# Designing a minibinder against HigA

This site on killer suppression protein HigA poses a problem of mixed chemistry. Its mostly helical surface has a small nonpolar patch of methionine, valine and alanines, set among lysines, arginines, glutamates and neutral amides. A binder has to cover the greasy part while leaving the polar groups around it either a partner or access to water.

Target sequence: MDIDFRKRKLEKTFNAQSELLKAYGAPMAKAIMKRMAVLRAARDLGQVPVTPPERRHQLADDRDEQYAVDLAHPKRLIFEVNHDPIPRHEDGGIDLTKVTAITIVEVVDYH

Starting binder sequence: QEEKEELLRELKRIMDFYVEMMLEFMKNGDDDDALFAAMAAGYYAVQSIYRRVKALVEDDDDDEEEKKR

Here is the predicted structure of the unmutated complex.
């Protein structure tokens, strides 16, 4: 998929292996690189596994229509659909098979 | 112009190769962690070059129009 970043600082960190290591440490940086490889290779968001280790899922409540994949404990990678308009089914739900571009939002703890 | 765009396309193909190899070496055990790390290093090195070449192509277009400024 096409991958953009919400913030330039996040983009610079994620696009430089040395910066990933500095910001997150070796185990987390490796997890980030693995998840980014899966996201880059996926044709569409529906191709990103809902099973471990990724556990891709749509967030509810506070994070309107954002998505997460697991990193190394306790962190997740948060992203959102980068289409205007957002591709939807007739019921208003997002059509994952038509999501070919995403924006990386942040790395957060589960809590 | 055409040559620079062909170079960008070739760099993208190399990046895609490294992503494919990273995925391949994610599947296996501890011995593949070193291979994964090598492919990841390759990916980020080529991506860095790709971004620099893309910026130079854009600067060449601007510089030809604004070289007196």
């Amino acid at each position: 998929m096409d991958i953009d970043f919400r913030k330039r600082k996040l983009e610079k960190t994620f696009n430089a292996q040395s910066e990933l290591l500095k910001a997150y440490g070796a185990p987390m940086a490796k997890a980030i690189m693995k998840r980014m490889a899966v996201l880059r290779a996926a044709r569409d968001l529906g191709q990103v596994p809902v099973t471990p280790p990724e556990r891709r899922h749509q967030l509810a409540d506070d994070r309107d229509e954002q998505y997460a994949v697991d990193l190394a404990h306790p962190k997740r990678l948060i992203f959102e659909v980068n289409h205007d308009p957002i591709p939807r089914h007739e019921d208003g739900g997002i059509d994952l098979t038509k999501v070919t571009a995403i924006t990386i939002v942040e790395v957060v703890d589960y809590h | 112009q055409e040559e620079k765009e062909e170079l960008l396309r070739e760099l993208k193909r190399i990046m895609d190769f490294y992503v494919e190899m990273m995925l391949e070496f994610m599947k296996n055990g501890d011995d593949d962690d070193a291979l994964f790390a090598a492919m990841a290093a390759g990916y980020y090195a080529v991506q860095s070059i790709y971004r620099r070449v893309k910026a130079l192509v854009e600067d060449d277009d601007d510089d030809e129009e604004e070289k007196k400024r």

The 69-residue binder meets HigA with two helices. On helix 1, V19, M22, L23 and M26 lie against the target stretch from M33 to A41. On helix 2, D33 pairs with target K30, F36 rests on target M33 and K34, and Y43, Y44, Q47 and R51 together reach target R40, Q17 and N15.

Every structure and outcome here is a computer prediction, untested at the bench. Each mutant is made from the current lead, the best design up to that point, and compared with it.

Mutant 1. M22I and M26E replace two methionines on helix 1, the first lying against target M33 and A37, the second against target K34. The pair is predicted to diminish binding sharply. I22 keeps target A37 but no longer reaches M33, and E26, though still on target K34, brings its negative charge close to target E54. Lost packing and charge repulsion are both plausible causes, and the starting design remains the current lead.

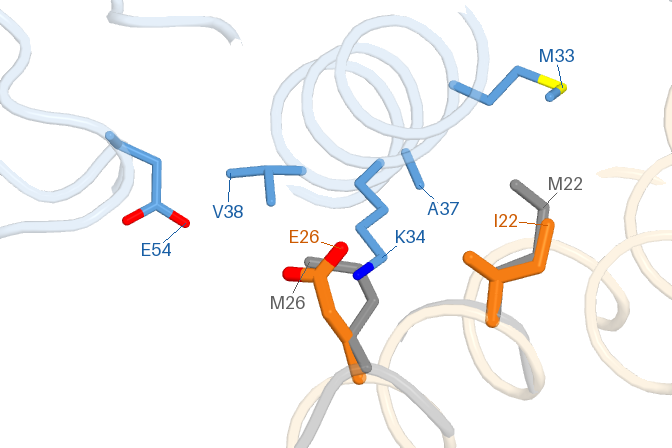
M26E and M22I near target M33, K34, A37 and E54, with old side chains in gray, new ones in orange and target residues in blue. These views use one predicted model apiece and draw its polar contacts as dashes; the text follows the consensus of the predictions, so the two can differ.

Mutant 2. E20Q removes a charge from helix 1 and A38S adds a hydroxyl to helix 2, at positions with no lasting target contact. This mutant is predicted to bind more weakly. Q20 grazes target A41, S38 stays off the interface, and the backbone of the binder's own A41 gains a hydrogen bond to target Q17. These contacts do not explain the decline.

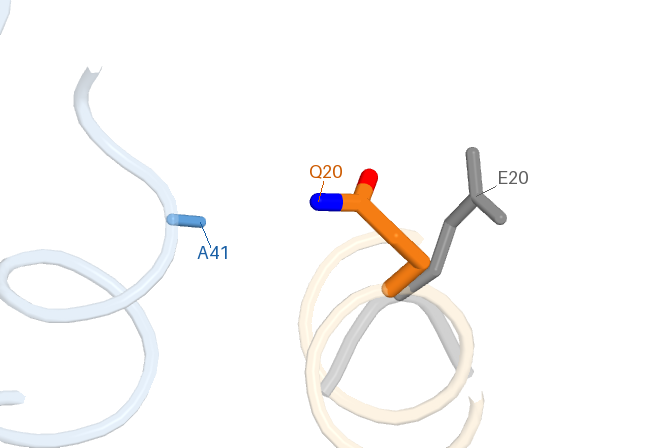
E20Q beside target A41.

Mutant 3. M26Q puts a neutral amide in place of the methionine on target K34, while Q47T shortens a helix 2 residue that hydrogen bonds to target N15. Together they are predicted to boost binding, and both pass into the current lead. Q26 still lies along target K34 and adds a hydrogen bond to its backbone, and binder D33 gains a salt bridge to the same lysine. T47 touches target N15 but loses the hydrogen bond. The improved fit around the lysine is a likely reason, though neither substitution is tested alone.

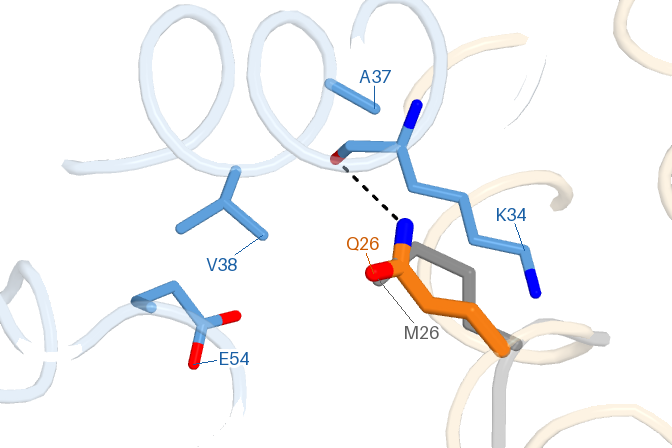
M26Q with target K34, A37, V38 and E54.

Mutant 4. Y18H changes a helix 1 residue with no regular partner on HigA, and Q26E turns the amide bonded to the target K34 backbone into an acid. The mutant is predicted to bind far more weakly. H18 stays out of contact. E26 loses the hydrogen bond and sits near target E54, while binder D33 loses its salt bridge to target K34 and its packing against K30. A charged carboxylate cannot donate a hydrogen bond as an amide can, which probably contributes.

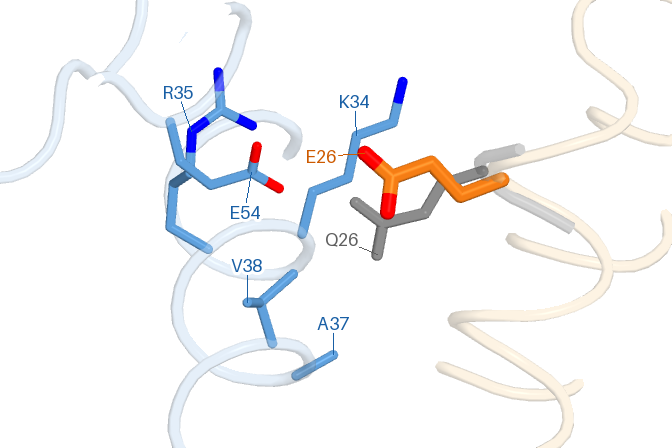
Q26E among target K34, R35, V38 and E54.

Mutant 5. Q26E now comes with Y43F on helix 2. Q26 hydrogen bonds to the backbone of target K34, and Y43 both leans on and hydrogen bonds to target R40. These substitutions are predicted to diminish binding greatly, and the binder can no longer be placed reliably. There are no new contacts to read, but giving up a hydrogen bond on each helix may be too costly.

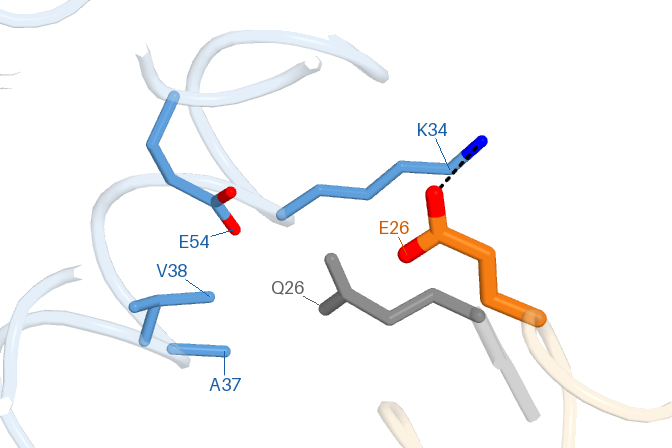
Q26E with target K34, A37, V38 and E54.

Mutant 6. L23T puts a small polar residue where leucine covers target A37, V38 and A41, and Q26R puts a long cation where glutamine holds target K34. The result is predicted to bind much more weakly, with no trustworthy bound structure. Threonine may suit the nonpolar patch poorly, and arginine could be repelled by target K34 and R35 despite the nearby E54.

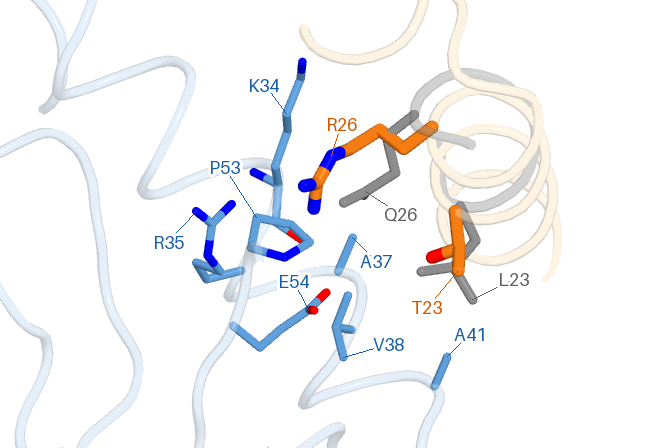
Q26R and L23T, laid onto the earlier design's pose, with target K34, R35, A37, V38, A41 and E54.

Mutant 7. L23I reshapes the side chain over target A37, V38 and A41, while F36D replaces the helix 2 ring that rests on target M33 and K34. This combination is predicted to diminish binding severely, leaving the binder's position uncertain. An acid might seem a good match for a lysine-rich surface, but aspartate cannot cover a methionine as phenylalanine does. That is the more drastic chemical change, although isoleucine may share the blame.

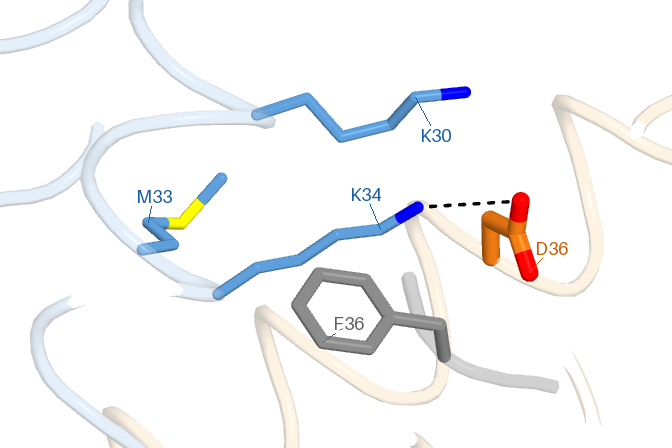
F36D beside target K30, M33 and K34.

Mutant 8. E20Q alters a residue that only brushes target A41 in the current lead, and Y44F removes the hydroxyl from a helix 2 ring lying on target N15, Q17 and M33. The mutant is predicted to bind far more weakly. Q20 still just brushes its neighbor, and F44 keeps the ring's contacts and adds target A16. Farther off, binder D33 loses its packing on target K30 and its salt bridge to K34. The hydroxyl may suit this polar edge, but the local contacts show no clear cause.

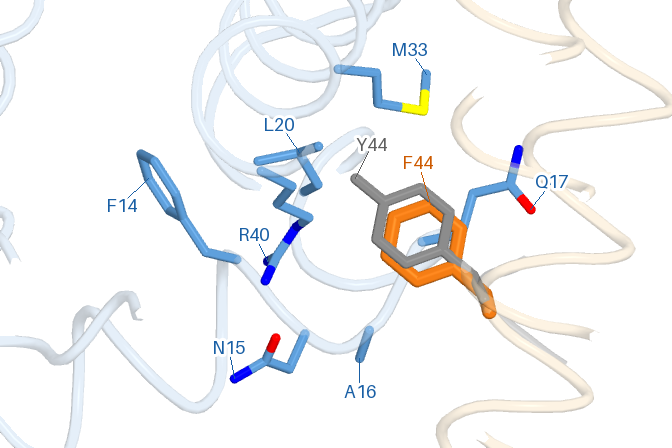
Y44F with target N15, A16, Q17 and M33.

Mutant 9. M22Y enlarges the residue on target M33 and A37, and A41V enlarges a helix 2 alanine that lightly touches target Q17. The pair is predicted to diminish binding steeply, and no dependable arrangement of the complex emerges. One reading is that the extra bulk holds the helices away from HigA, with a rigid ring unable to settle where a flexible methionine fits.

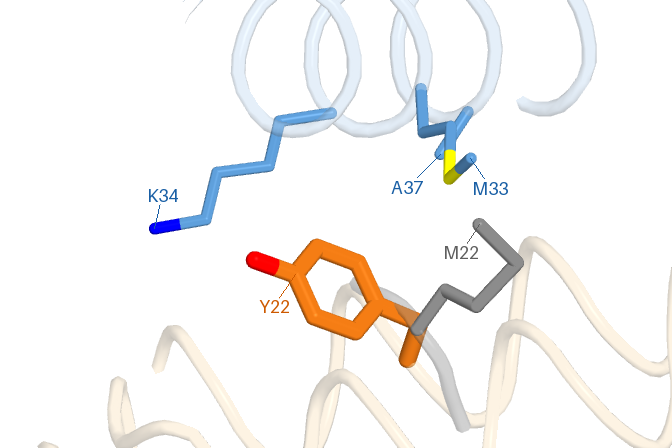
M22Y against target M33, K34 and A37.

Mutant 10. L23V trims the leucine on target A37, V38 and A41, and D61E lengthens a helix 2 acid that makes no sustained contact. This mutant is predicted to bind more tightly and becomes the current lead. V23 keeps target A37 and V38 but gives up A41, while E61 remains off the interface. A compact nonpolar residue might let the helix sit more comfortably, but the contacts neither explain the gain nor say which substitution supplies it.

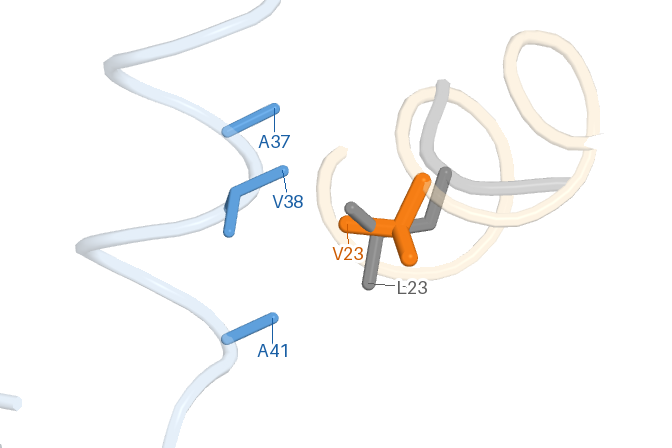
L23V over target A37, V38 and A41.

Mutant 11. V19T swaps a methyl for a hydroxyl on the helix 1 valine that meets target A37, R40 and A41, and Q26E replaces the amide bonded to target K34. The design is predicted to bind much more weakly, and its placement on HigA is unresolved. Burying a hydroxyl against alanines plausibly adds to the cost of an acid at position 26.

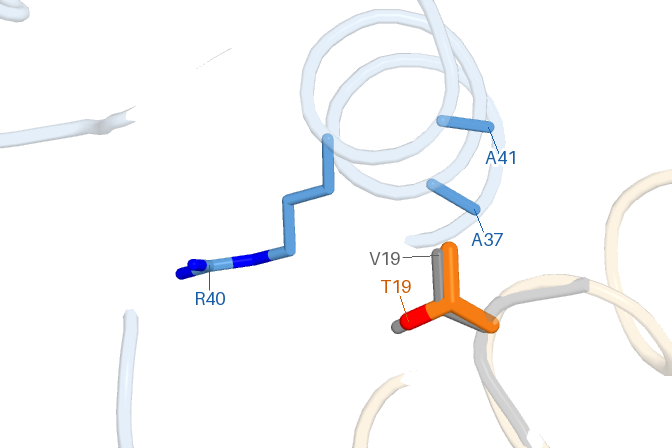
V19T with target A37, R40 and A41.

Mutant 12. F25Y adds a hydroxyl to a helix 1 ring outside the interface, and T47N changes a threonine that, in the current lead, no longer keeps in touch with HigA. The substitutions are predicted to boost binding, so both are carried forward. N47 hydrogen bonds to target N15, as the original glutamine did, and binder R51 now reaches target E11. Y25 has no consistent contact. The restored amide pairing is an appealing explanation, though an indirect effect of Y25 cannot be excluded.

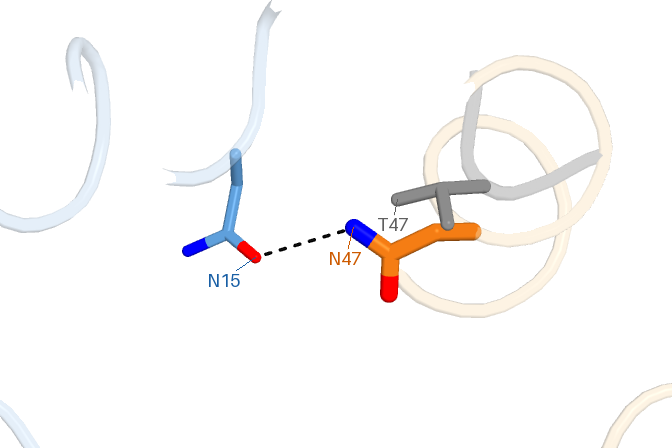
T47N beside target N15.

Mutant 13. Y43F and Y44F strip the hydroxyls from adjacent tyrosines, the first hydrogen bonded to target R40 and the second resting on target N15, Q17 and M33. This mutant is predicted to bind far more weakly. Both rings stay in contact, F44 adds target A16, and binder F36 picks up target K30, but the hydrogen bond to R40 is gone. Extra packing apparently does not make up for lost polar character here.

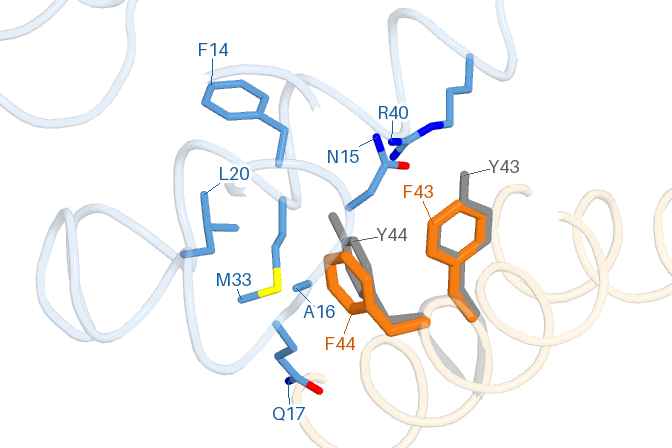
Y44F and Y43F with target N15, A16, Q17, M33 and R40.

Mutant 14. M22I and Q26I place isoleucines where methionine touches target M33 and A37 and glutamine bonds to the target K34 backbone. They are predicted to diminish binding. I22 loses target M33, and I26 touches target K34 without a hydrogen bond. Binder V23 also slips off target V38, although F36 gains target K30. Isoleucine seems to lack the reach needed at one position and the polar group useful at the other.

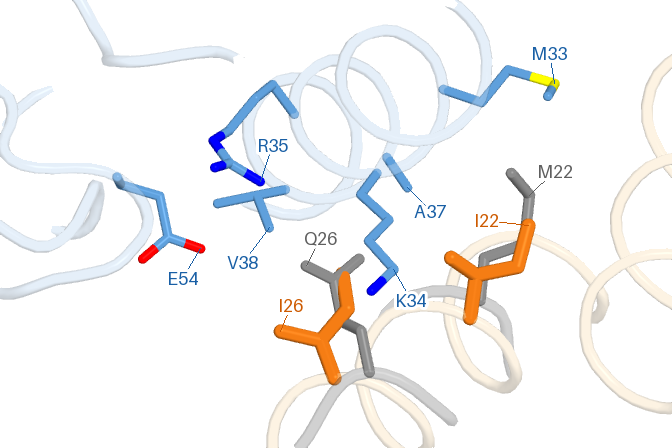
Q26I and M22I near target M33, K34, A37 and V38.

Mutant 15. Q26E is paired with Y44F, changing the amide on target K34 and the tyrosine on target N15, Q17 and M33. The mutant is predicted to bind much more weakly. Its contacts look attractive: E26 forms salt bridges with target K34 and R35 and touches P53, F44 adds target A16, and binder Y25 and F36 engage target K30. However, E26 lacks the backbone hydrogen bond and lies near target E54, binder M22 leaves target M33, and binder R51 leaves target E11. Those costs, perhaps with the missing hydroxyl, appear to outweigh the new salt bridges.

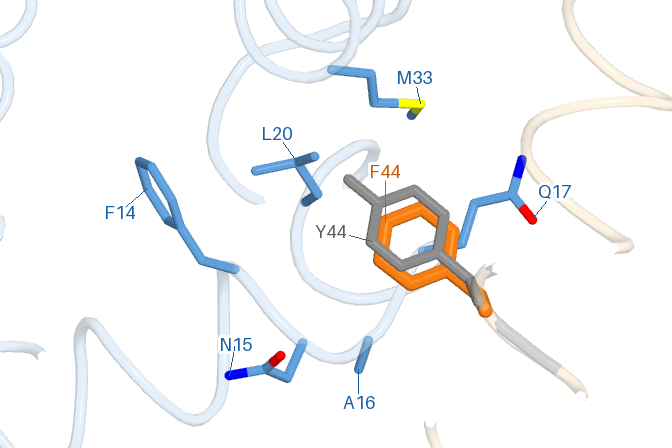
Y44F among target F14, N15, A16, Q17 and M33.

Mutant 16. Q26E and Y43F return on the updated current lead, where the old residues still hydrogen bond to the target K34 backbone and to target R40. The pair is again predicted to diminish binding, though by a smaller margin than in mutant 5. E26 bridges to target K34 and R35 while sitting near E54, and binder Y25 and F36 reach target K30. Both original hydrogen bonds disappear, as does the contact between binder M22 and target M33. Once more, added charge pairs seem a poor trade.

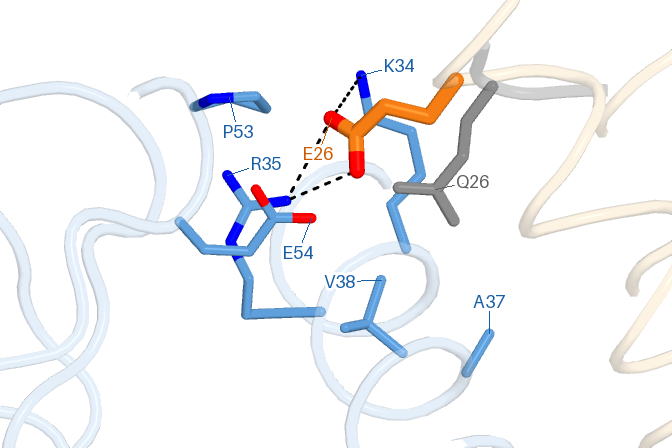
Q26E with target K34, R35, P53 and E54.

Mutant 17. Q26D puts a short acid in place of the glutamine on target K34, and A40Y puts a large ring on helix 2 where alanine just skims target Q17 and M33. This design is predicted to bind far more weakly, with no credible bound geometry. Aspartate lacks glutamine's reach and donor group, and tyrosine may not fit between the two proteins.

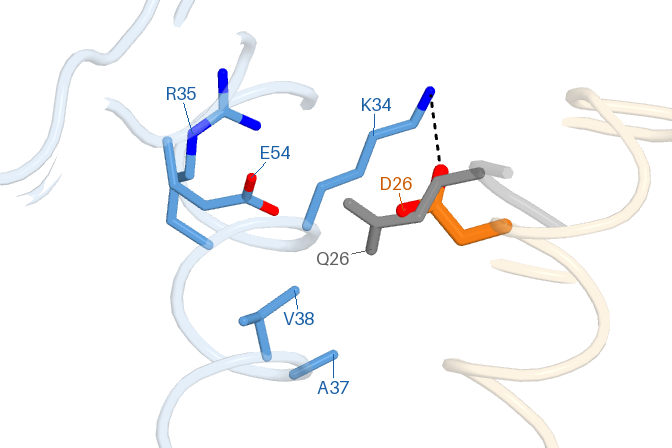
Q26D near target K34, R35, V38 and E54.

Mutant 18. Q26R and D33L change two partners of target K34: the glutamine bonded to its backbone and the aspartate that forms salt bridges with it and with target K30. The substitutions are predicted to diminish binding heavily, and where the binder would sit is unclear. Removing an acid and adding a base next to these lysines probably spoils the charge match.

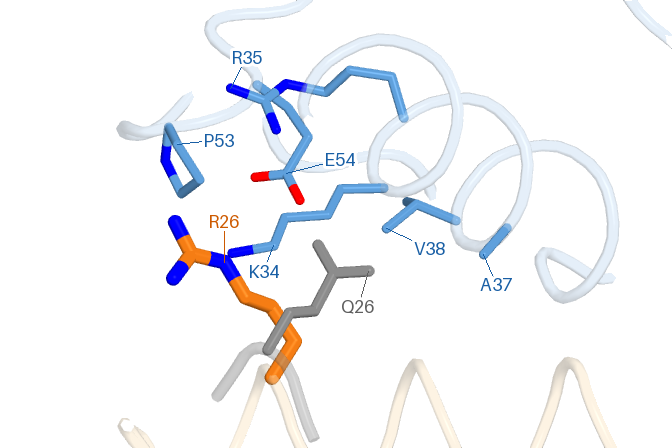
Q26R, laid onto the earlier design's pose, with target K34, R35, P53 and E54.

The best design overall is mutant 12, which carries L23V, F25Y, M26Q, Q47N and D61E relative to the start. It is predicted to bind far more tightly than the starting design, and its interface is modelled with confidence.

Final binder sequence: QEEKEELLRELKRIMDFYVEMMVEYQKNGDDDDALFAAMAAGYYAVNSIYRRVKALVEDDEDDEEEKKR

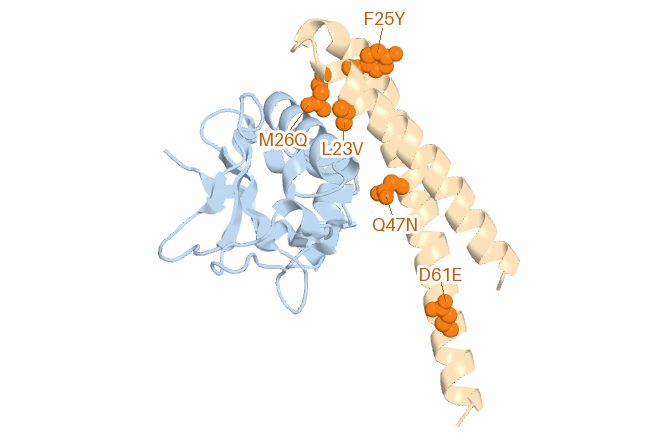
The final complex, with HigA in pale blue, the binder in pale orange and side chains that differ from the start as orange spheres.

Because the substitutions come in pairs, lessons about single positions are inferences. At the center, the predictions favor closely fitted nonpolar side chains: valines at binder positions 19 and 23 around target A37, a flexible methionine at 22, and phenylalanine at 36 over target M33 and K34. Mutants that put polar groups here, shorten M22, or enlarge binder A40 or A41 all fare worse.

Around that center, the predictions favor neutral hydrogen bonding groups and matched charges. Binder Q26 meets the target K34 backbone, N47 meets target N15, Y43 meets target R40, and Y44 lies along target N15 and Q17. Binder D30 and D33 pair with target K34, D33 also with target K30, and R51 with target E11. The changes to avoid are removing the hydroxyls of Y43 and Y44, losing the acid at 33, and putting either charge at 26, where the target presents K34 and R35 alongside E54 and a neutral amide appears to fit best.